A helical glutamate sat at the heart of the site, touched by the framework, CDR2 and CDR3 of the starting nanobody (VHH). It belonged to the target, a bacterial DUF952 domain-containing protein. All structures and outcomes here were computed predictions of the interface, not measurements.

Target sequence: MLIYHVVKKCKWRLCEEGEDYEAESLHTEGFIHCSFQFQLEDVLRRYFADERKVIILHVNSFLLRSEIIVEPATNGEFYPHVYGRINRSAIIKVEERTIFFDAREF

Starting nanobody: EVQLVESGGGLVQPGGSLRLSCAASGFTLSDYYISWVRQAPGKGLEWIGRIFNDGSTRYNPSLQSLVTISRDNSKNTLYLQMNSLRAEDTATYYCARLEDFNPPKSYWGQGTTVTVSS

Co-folded model of the target and the binder:
């Protein structure tokens, strides 16, 4: 099963190749924010509308060494949270996505 | 205006206990996930635990036996109970309302300092 992690392009550029991936949220919330495929477009619209481009990590959950716990977000919807680093071998695709949403529509 | 204000820090002897408070204003605590995070002098941030909308909690496994998070919705206040304190628990303790998927828009308190010293 694929899960998806959205990261700002500038933040992705700072990540060391060959190192397991971590986001700031791992140290402040204990997990990395991910989404299921059906949630991805809403996540982009709600939280990344003011970005021109983002990076989307396609993560194969079967290859992931860290625990995934499906937990509710503040909107009540359940999301996959990765409690640990994302091993690079679980990242099967690094997608650059152009954002077309108008932030003022929110 | 969204604000979080920590209190209850101070000097405590090893083996002692302390209860920290986080008073929230400008929003209802039970509508958001709130985390406790600490930073020891010269160290990075360390996640302590989180309380969910429904009042359930999740803790950093390395701290789970030492801490308890609770919430009083009538006072819009979050608590961190710490027991069996050790010198390595000396830190500034923060509560934070973290935005889903977009941490830079998060709200942090100013922190309260706990010193564990004999």
């Amino acid at each position: 099963m694929l899960i998806y992690h959205v990261v700002k392009k500038c933040k992705w550029r700072l990540c060391e190749e060959g190192e397991d991936y971590e986001a700031e949220s791992l140290h402040t919330e204990g997990f990395i924010h991910c989404s299921f495929q059906f949630q991805l477009e809403d996540v982009l619209r709600r939280y990344f509308a003011d970005e021109r481009k983002v990076i989307i990590l396609h993560v194969n959950s079967f290859l992931l060494r860290s625990e995934i716990i499906v937990e509710p977000a503040t909107n009540g919807e359940f999301y996959p949270h990765v409690y640990g680093r994302i091993n690079r071998s679980a990242i099967i695709k690094v997608e650059e996505r152009t954002i077309f949403f108008d932030a003022r529509e929110f | 205006e969204v604000q979080l204000v920590e209190s209850g820090g101070g000097l405590v002897q090893p083996g002692g206990s302390l209860r920290l408070s986080c008073a929230a204003s400008g929003f209802t605590l039970s509508d958001y996930y709130i985390s406790w995070v600490r930073q020891a002098p010269g160290k990075g941030l360390e996640w302590i635990g989180r309380i969910f909308n429904d009042g359930s909690t999740r803790y950093n496994p390395s701290l789970q036996s030492l801490v308890t998070i609770s919430r009083d919705n009538s006072k819009n206040t979050l608590y961190l109970q710490m027991n069996s304190l050790r010198a390595e628990d000396t830190a500034t303790y923060y509560c934070a309302r973290l935005e889903d998927f977009n941490p830079p828009k998060s709200y942090w308190g100013q922190g309260t300092t706990v010193t564990v010293s004999s």

Numbering runs sequentially along each chain and follows no antibody scheme.

## Mutant 1: position 104

Glutamate in place of Pro104 in the binder's CDR3 was expected to raise affinity. Proline had made no steady contact, whereas glutamate formed salt bridges with target Lys8 and Lys11, probably benefiting from their positive charge. The substitution was kept.

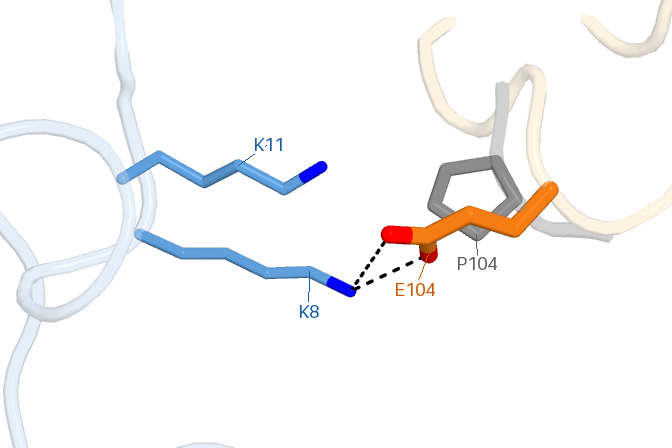
Glutamate (orange) in place of Pro104 (gray), with target Lys8 and Lys11 (blue). In every panel, a dashed line is a polar contact in that particular model; the discussion ignores those that don't recur across predictions.

## Mutant 2: position 100

Tyrosine in place of Asp100, in CDR3. Predicted verdict: impaired binder, not kept. Aspartate had rested against target Ala73 and Thr74, hydrogen-bonding to the threonine's side chain and backbone. Tyrosine lay instead against target His33, Tyr47 and Tyr79, apparently a poor exchange for those bonds.

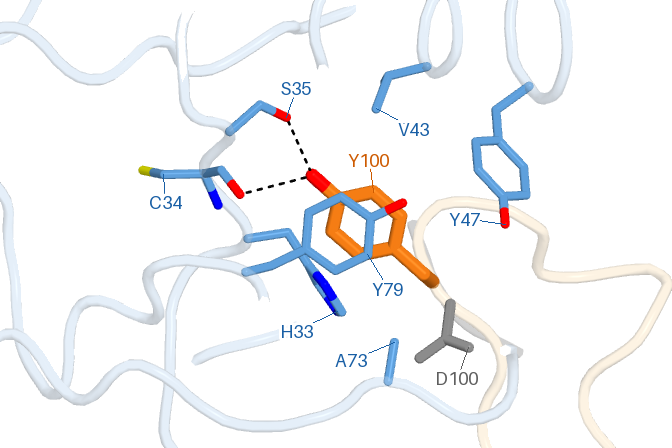
Tyrosine in place of Asp100, with target His33, Tyr47, Ala73 and Tyr79.

## Mutant 3: position 52

The binder with lysine in place of Phe52 was a weaker predicted hit than the best design so far. The CDR2 ring had leaned on target Glu71. Although lysine could in principle pair with that acid, the mutant could not be placed reliably, leaving the cause uncertain.

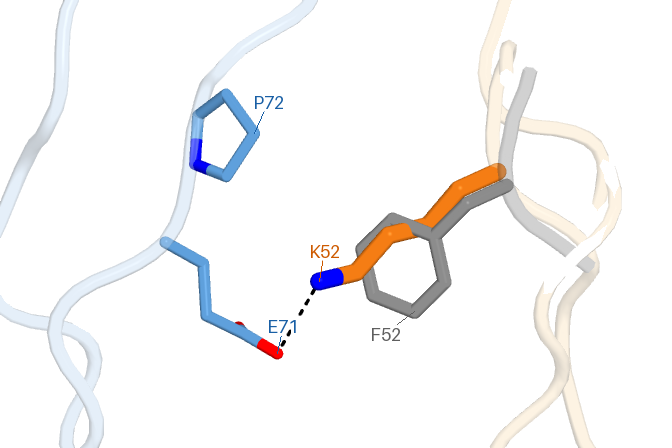
Lysine in place of Phe52, with target Glu71 and Pro72.

## Mutant 4: position 100

Valine in place of Asp100 was expected to lower affinity sharply. No dependable arrangement emerged. Valine's side chain cannot reproduce aspartate's hydrogen bonds to target Thr74, so their loss plausibly mattered here as it had with tyrosine.

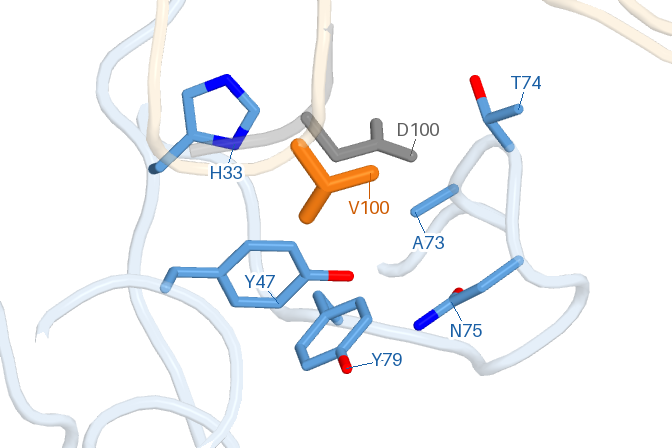
Valine in place of Asp100, with target Ala73, Thr74 and Asn75.

## Mutant 5: position 58

Glycine in place of Arg58, in CDR2. Predicted verdict: severely impaired binder. Arginine had lain across target Ile69 and Tyr83 and formed a salt bridge with Glu71. The mutant's geometry was unresolved, but glycine has no side chain to supply packing or charge.

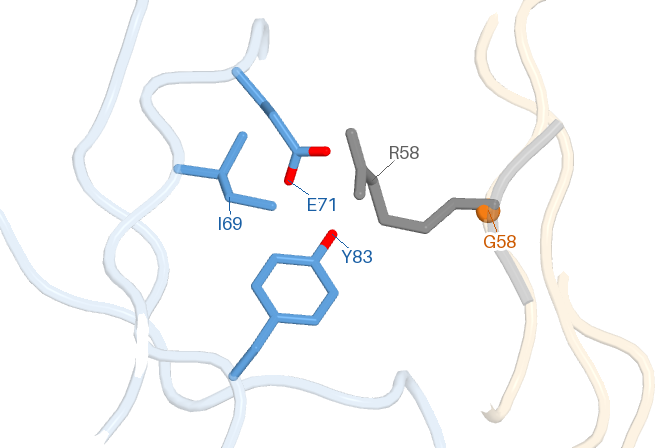
Glycine in place of Arg58, with target Ile69, Glu71 and Tyr83.

## Mutant 6: position 101

With isoleucine in place of Phe101, the binder was modelled as a far weaker hit. The CDR3 ring had nestled among target His33, Cys34, Val43, Tyr47 and Tyr79. The mutant gave no trustworthy placement; a smaller, branched side chain may fit this aromatic pocket poorly.

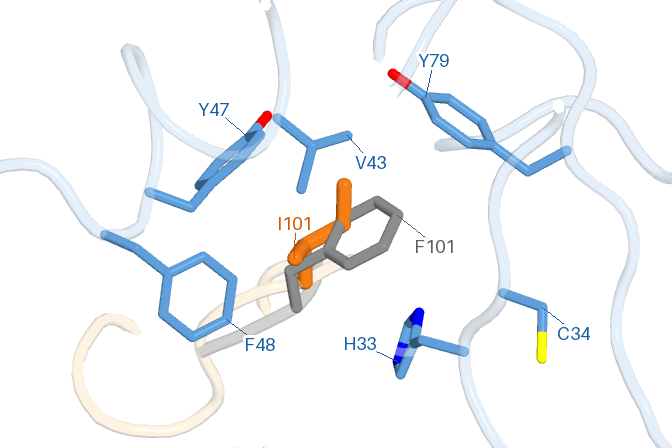
Isoleucine in place of Phe101, with target His33, Val43, Tyr47 and Tyr79.

## Mutant 7: position 35

Asparagine in place of Ser35, in CDR1, was expected to raise affinity greatly and was carried forward. Both residues only grazed target Thr28 and Glu29, and binder Glu104 lost its salt bridge to target Lys11. The contacts did not explain the gain.

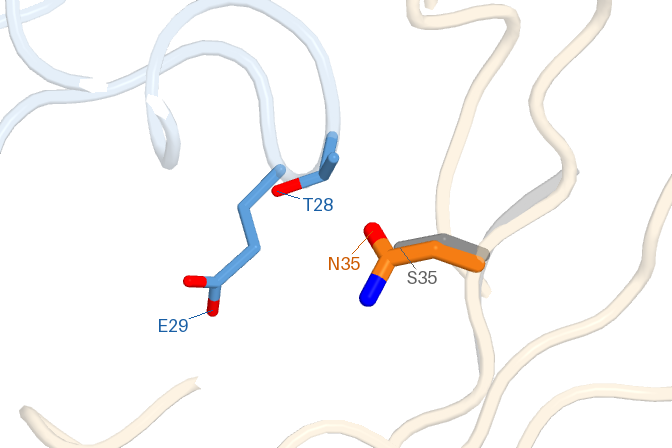
Asparagine in place of binder Ser35, with target Thr28 and Glu29.

## Mutant 8: position 101

Tyrosine in place of Phe101. Predicted verdict: equivalent binder. The ring still met target His33, Val43 and Tyr47, trading Tyr79 for Phe48. Set beside isoleucine, this suggested that the pocket preferred an aromatic ring and tolerated a hydroxyl. Phenylalanine stayed.

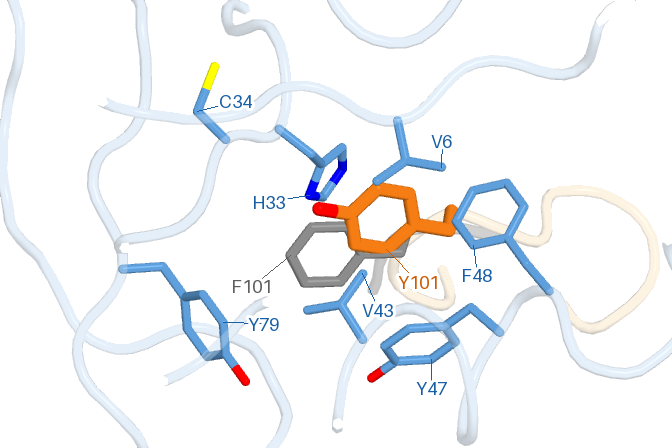
Tyrosine in place of Phe101, with target His33, Val43, Tyr47, Phe48 and Tyr79.

## Mutant 9: position 104

Tryptophan in place of Glu104 gave a weaker predicted hit than the best design so far. The salt bridge to target Lys8 became simple packing. With glutamate ahead of both proline and tryptophan, charge pairing seemed more useful here than nonpolar surface.

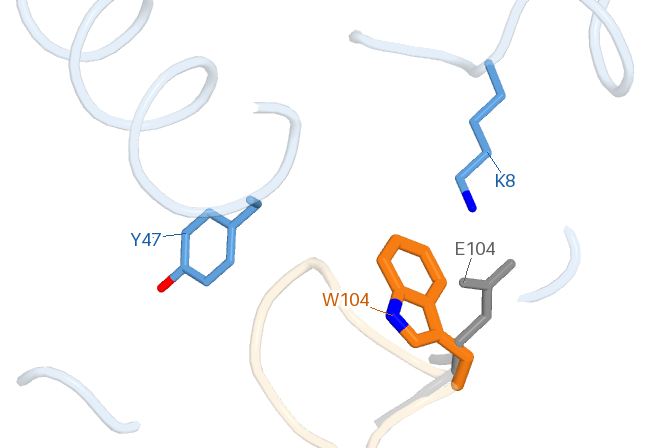
Tryptophan in place of Glu104, with target Lys8 and Tyr47.

## Mutant 10: position 33

Histidine in place of Tyr33 in the binder's CDR1 was expected to raise affinity and was kept. Histidine retained the hydrogen bond to the target's Pro72 backbone and contact with Ala73 and Thr74, but lost the bond to Ala73's backbone. Binder Tyr32 now reached target Thr74, and Phe52 reached target Pro72, so the smaller ring may have let its neighbours settle closer.

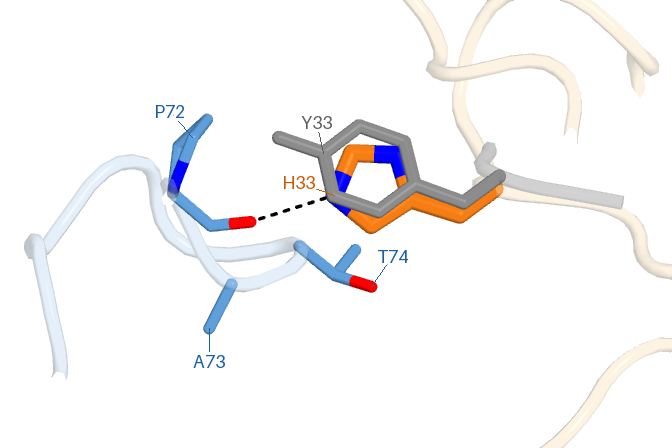
Histidine in place of Tyr33, with target Pro72, Ala73 and Thr74.

## Mutant 11: position 50

Aspartate in place of Arg50, in CDR2. Predicted verdict: severely impaired binder. Arginine had paired with target Glu71, touched Phe31, and hydrogen-bonded to Tyr83 and the Glu29 backbone. The new complex was uncertain, but a short acid would probably lose these contacts and repel the glutamates.

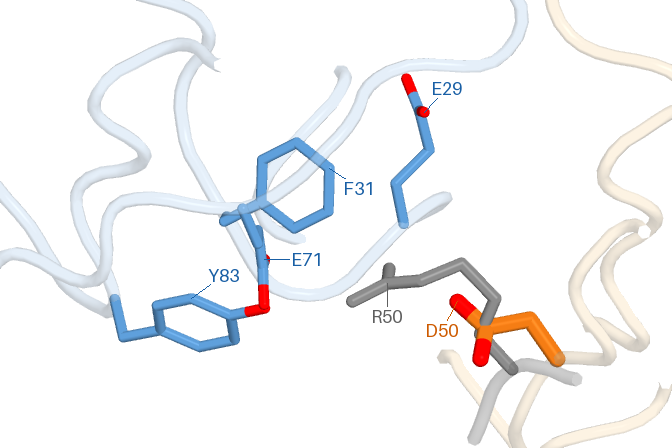
Aspartate in place of Arg50, with target Glu29, Phe31, Glu71 and Tyr83.

## Mutant 12: position 33

The binder with valine in place of His33 was a weaker predicted hit. Valine merely brushed target Pro72, Ala73 and Thr74, without the backbone hydrogen bond that both rings had made. Binder Asp100 also lost a bond to target Thr74 and neared the like-charged Glu29, possibly adding to the cost.

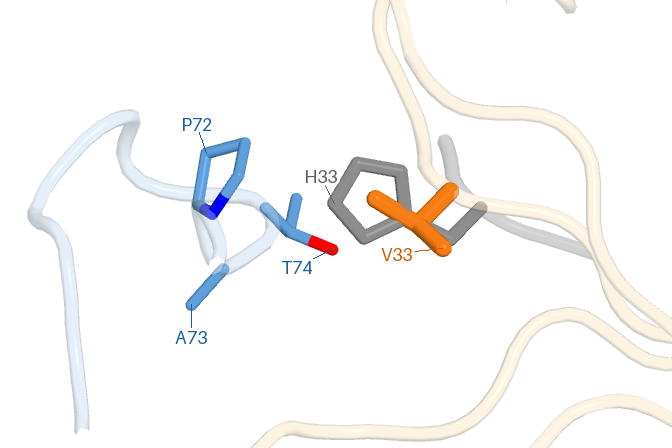
Valine in place of binder His33, with target Pro72, Ala73 and Thr74.

## Mutant 13: position 98

Phenylalanine in place of Leu98, in CDR3, was expected to leave affinity intact. Either side chain covered target Thr28 and Glu29. Binder Asp100 gained contact with target Tyr47 but lost a hydrogen bond to Thr74, perhaps an even trade. Leucine stayed.

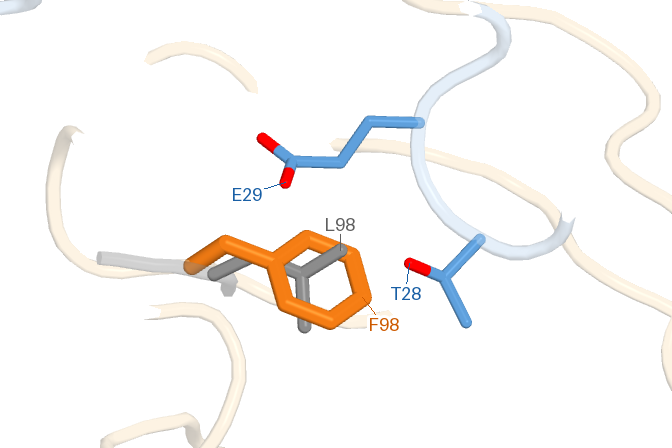
Phenylalanine in place of Leu98, with target Thr28 and Glu29.

## Mutant 14: position 98

Proline in place of Leu98. Predicted verdict: equivalent binder, not kept. Proline held onto target Glu29 but not Thr28. The rest of CDR3 may have compensated, as Asn102 hydrogen-bonded to the target's Tyr47 backbone and Pro103 met target Ser25.

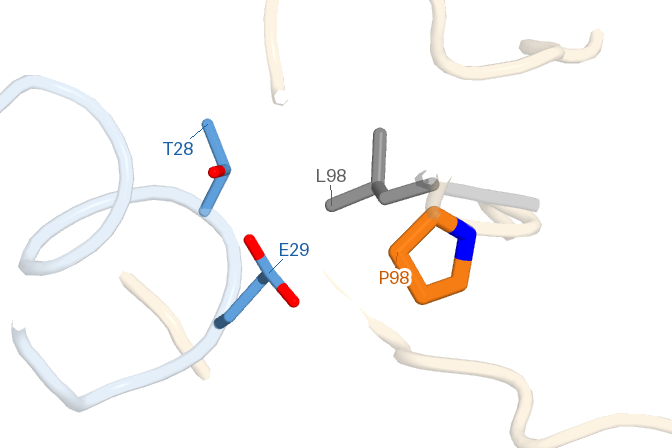
Proline in place of Leu98, with target Thr28 and Glu29.

## Mutant 15: position 35

Tyrosine in place of Asn35 gave a weaker predicted hit than the best design so far. Asparagine had come to rest against target Glu29, and tyrosine added a hydrogen bond there. However, binder Trp47 lost its bond to that residue's backbone, suggesting that the bulky ring disturbed its neighbour.

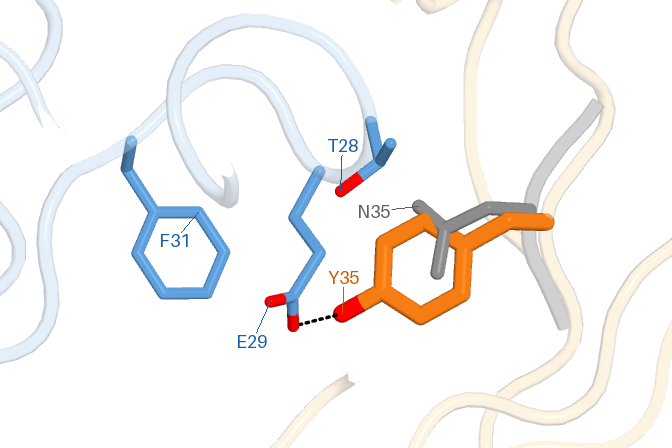
Tyrosine in place of Asn35, with target Thr28, Glu29 and Phe31.

## Mutant 16: position 98

Serine in place of Leu98 was expected to leave affinity about the same and was not adopted. A hydrogen bond to target Glu29 replaced leucine's packing against Thr28 and Glu29. The position appeared tolerant of both size and polarity.

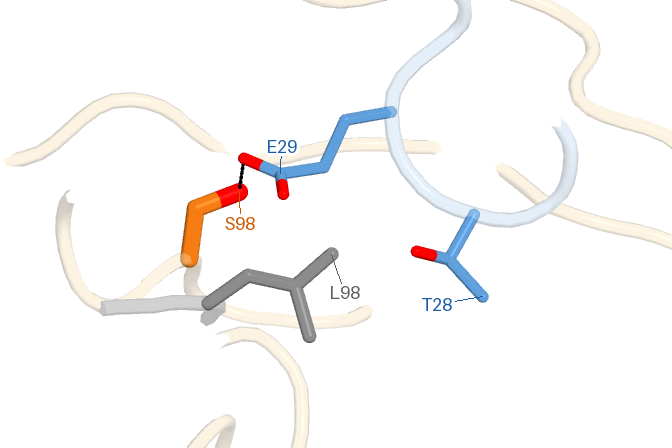
Serine in place of Leu98, with target Thr28 and Glu29.

## Mutant 17: position 103

Glutamate in place of Pro103, in CDR3. Predicted verdict: equivalent binder, not kept. Proline had lacked a consistent partner. Glutamate formed a salt bridge with target Lys11 but approached Glu24, so attraction and repulsion may have cancelled.

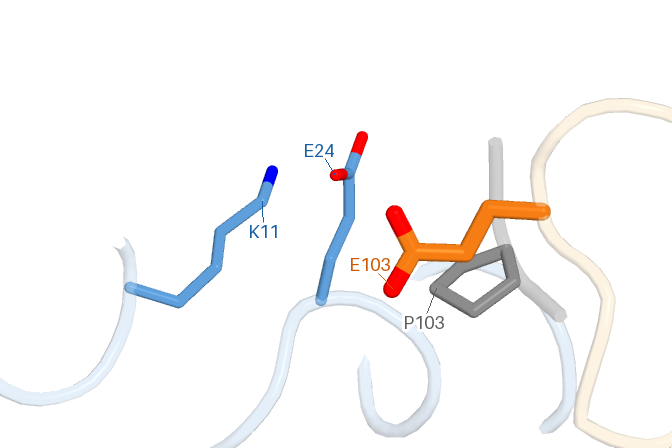
Glutamate in place of Pro103, with target Lys11 and Glu24.

## Mutant 18: position 35

With leucine in place of Asn35, the binder was modelled as a far weaker hit. Leucine still touched target Glu29, but binder Trp47 again lost its bond to the Glu29 backbone. Binder Val37 and Leu98 parted from target Thr28, though Leu45 gained contact there. A nonpolar side chain apparently unsettled this polar patch.

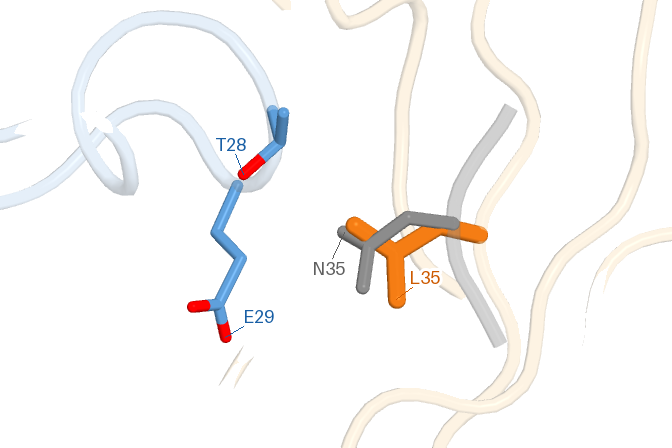
Leucine in place of Asn35, with target Thr28 and Glu29.

## What the predictions favored

The best design overall carried histidine in place of Tyr33, asparagine in place of Ser35 and glutamate in place of Pro104. It was predicted to bind far better than the start, with a confidently modelled interface.

Final sequence: EVQLVESGGGLVQPGGSLRLSCAASGFTLSDYHINWVRQAPGKGLEWIGRIFNDGSTRYNPSLQSLVTISRDNSKNTLYLQMNSLRAEDTATYYCARLEDFNPEKSYWGQGTTVTVSS

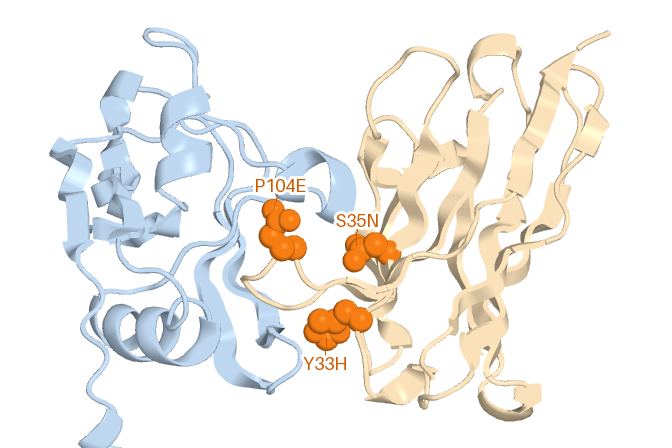
The final complex, with the target pale blue, the binder pale orange and the substituted side chains as orange spheres.

The predictions favored arginines at binder positions 50 and 58, facing target Glu71 and Tyr83, with Phe52 alongside. In CDR3 they favored aspartate at 100 to bond with target Thr74, an aromatic ring at 101 for the pocket around target Val43 and Tyr47, and glutamate at 104 near target Lys8. In CDR1 they preferred histidine at 33, bonded to the target backbone, and a modest polar amide at 35. Framework Val37, Trp47 and Trp108 contacted target Thr28 but were never varied, while position 98 accepted every residue tried.

The changes predicted to be worth avoiding were removing either arginine, replacing the rings at 52 or 101 with non-aromatic side chains, giving up the acids at 100 or 104, losing the hydrogen bond at 33, and putting a bulky or nonpolar residue at 35.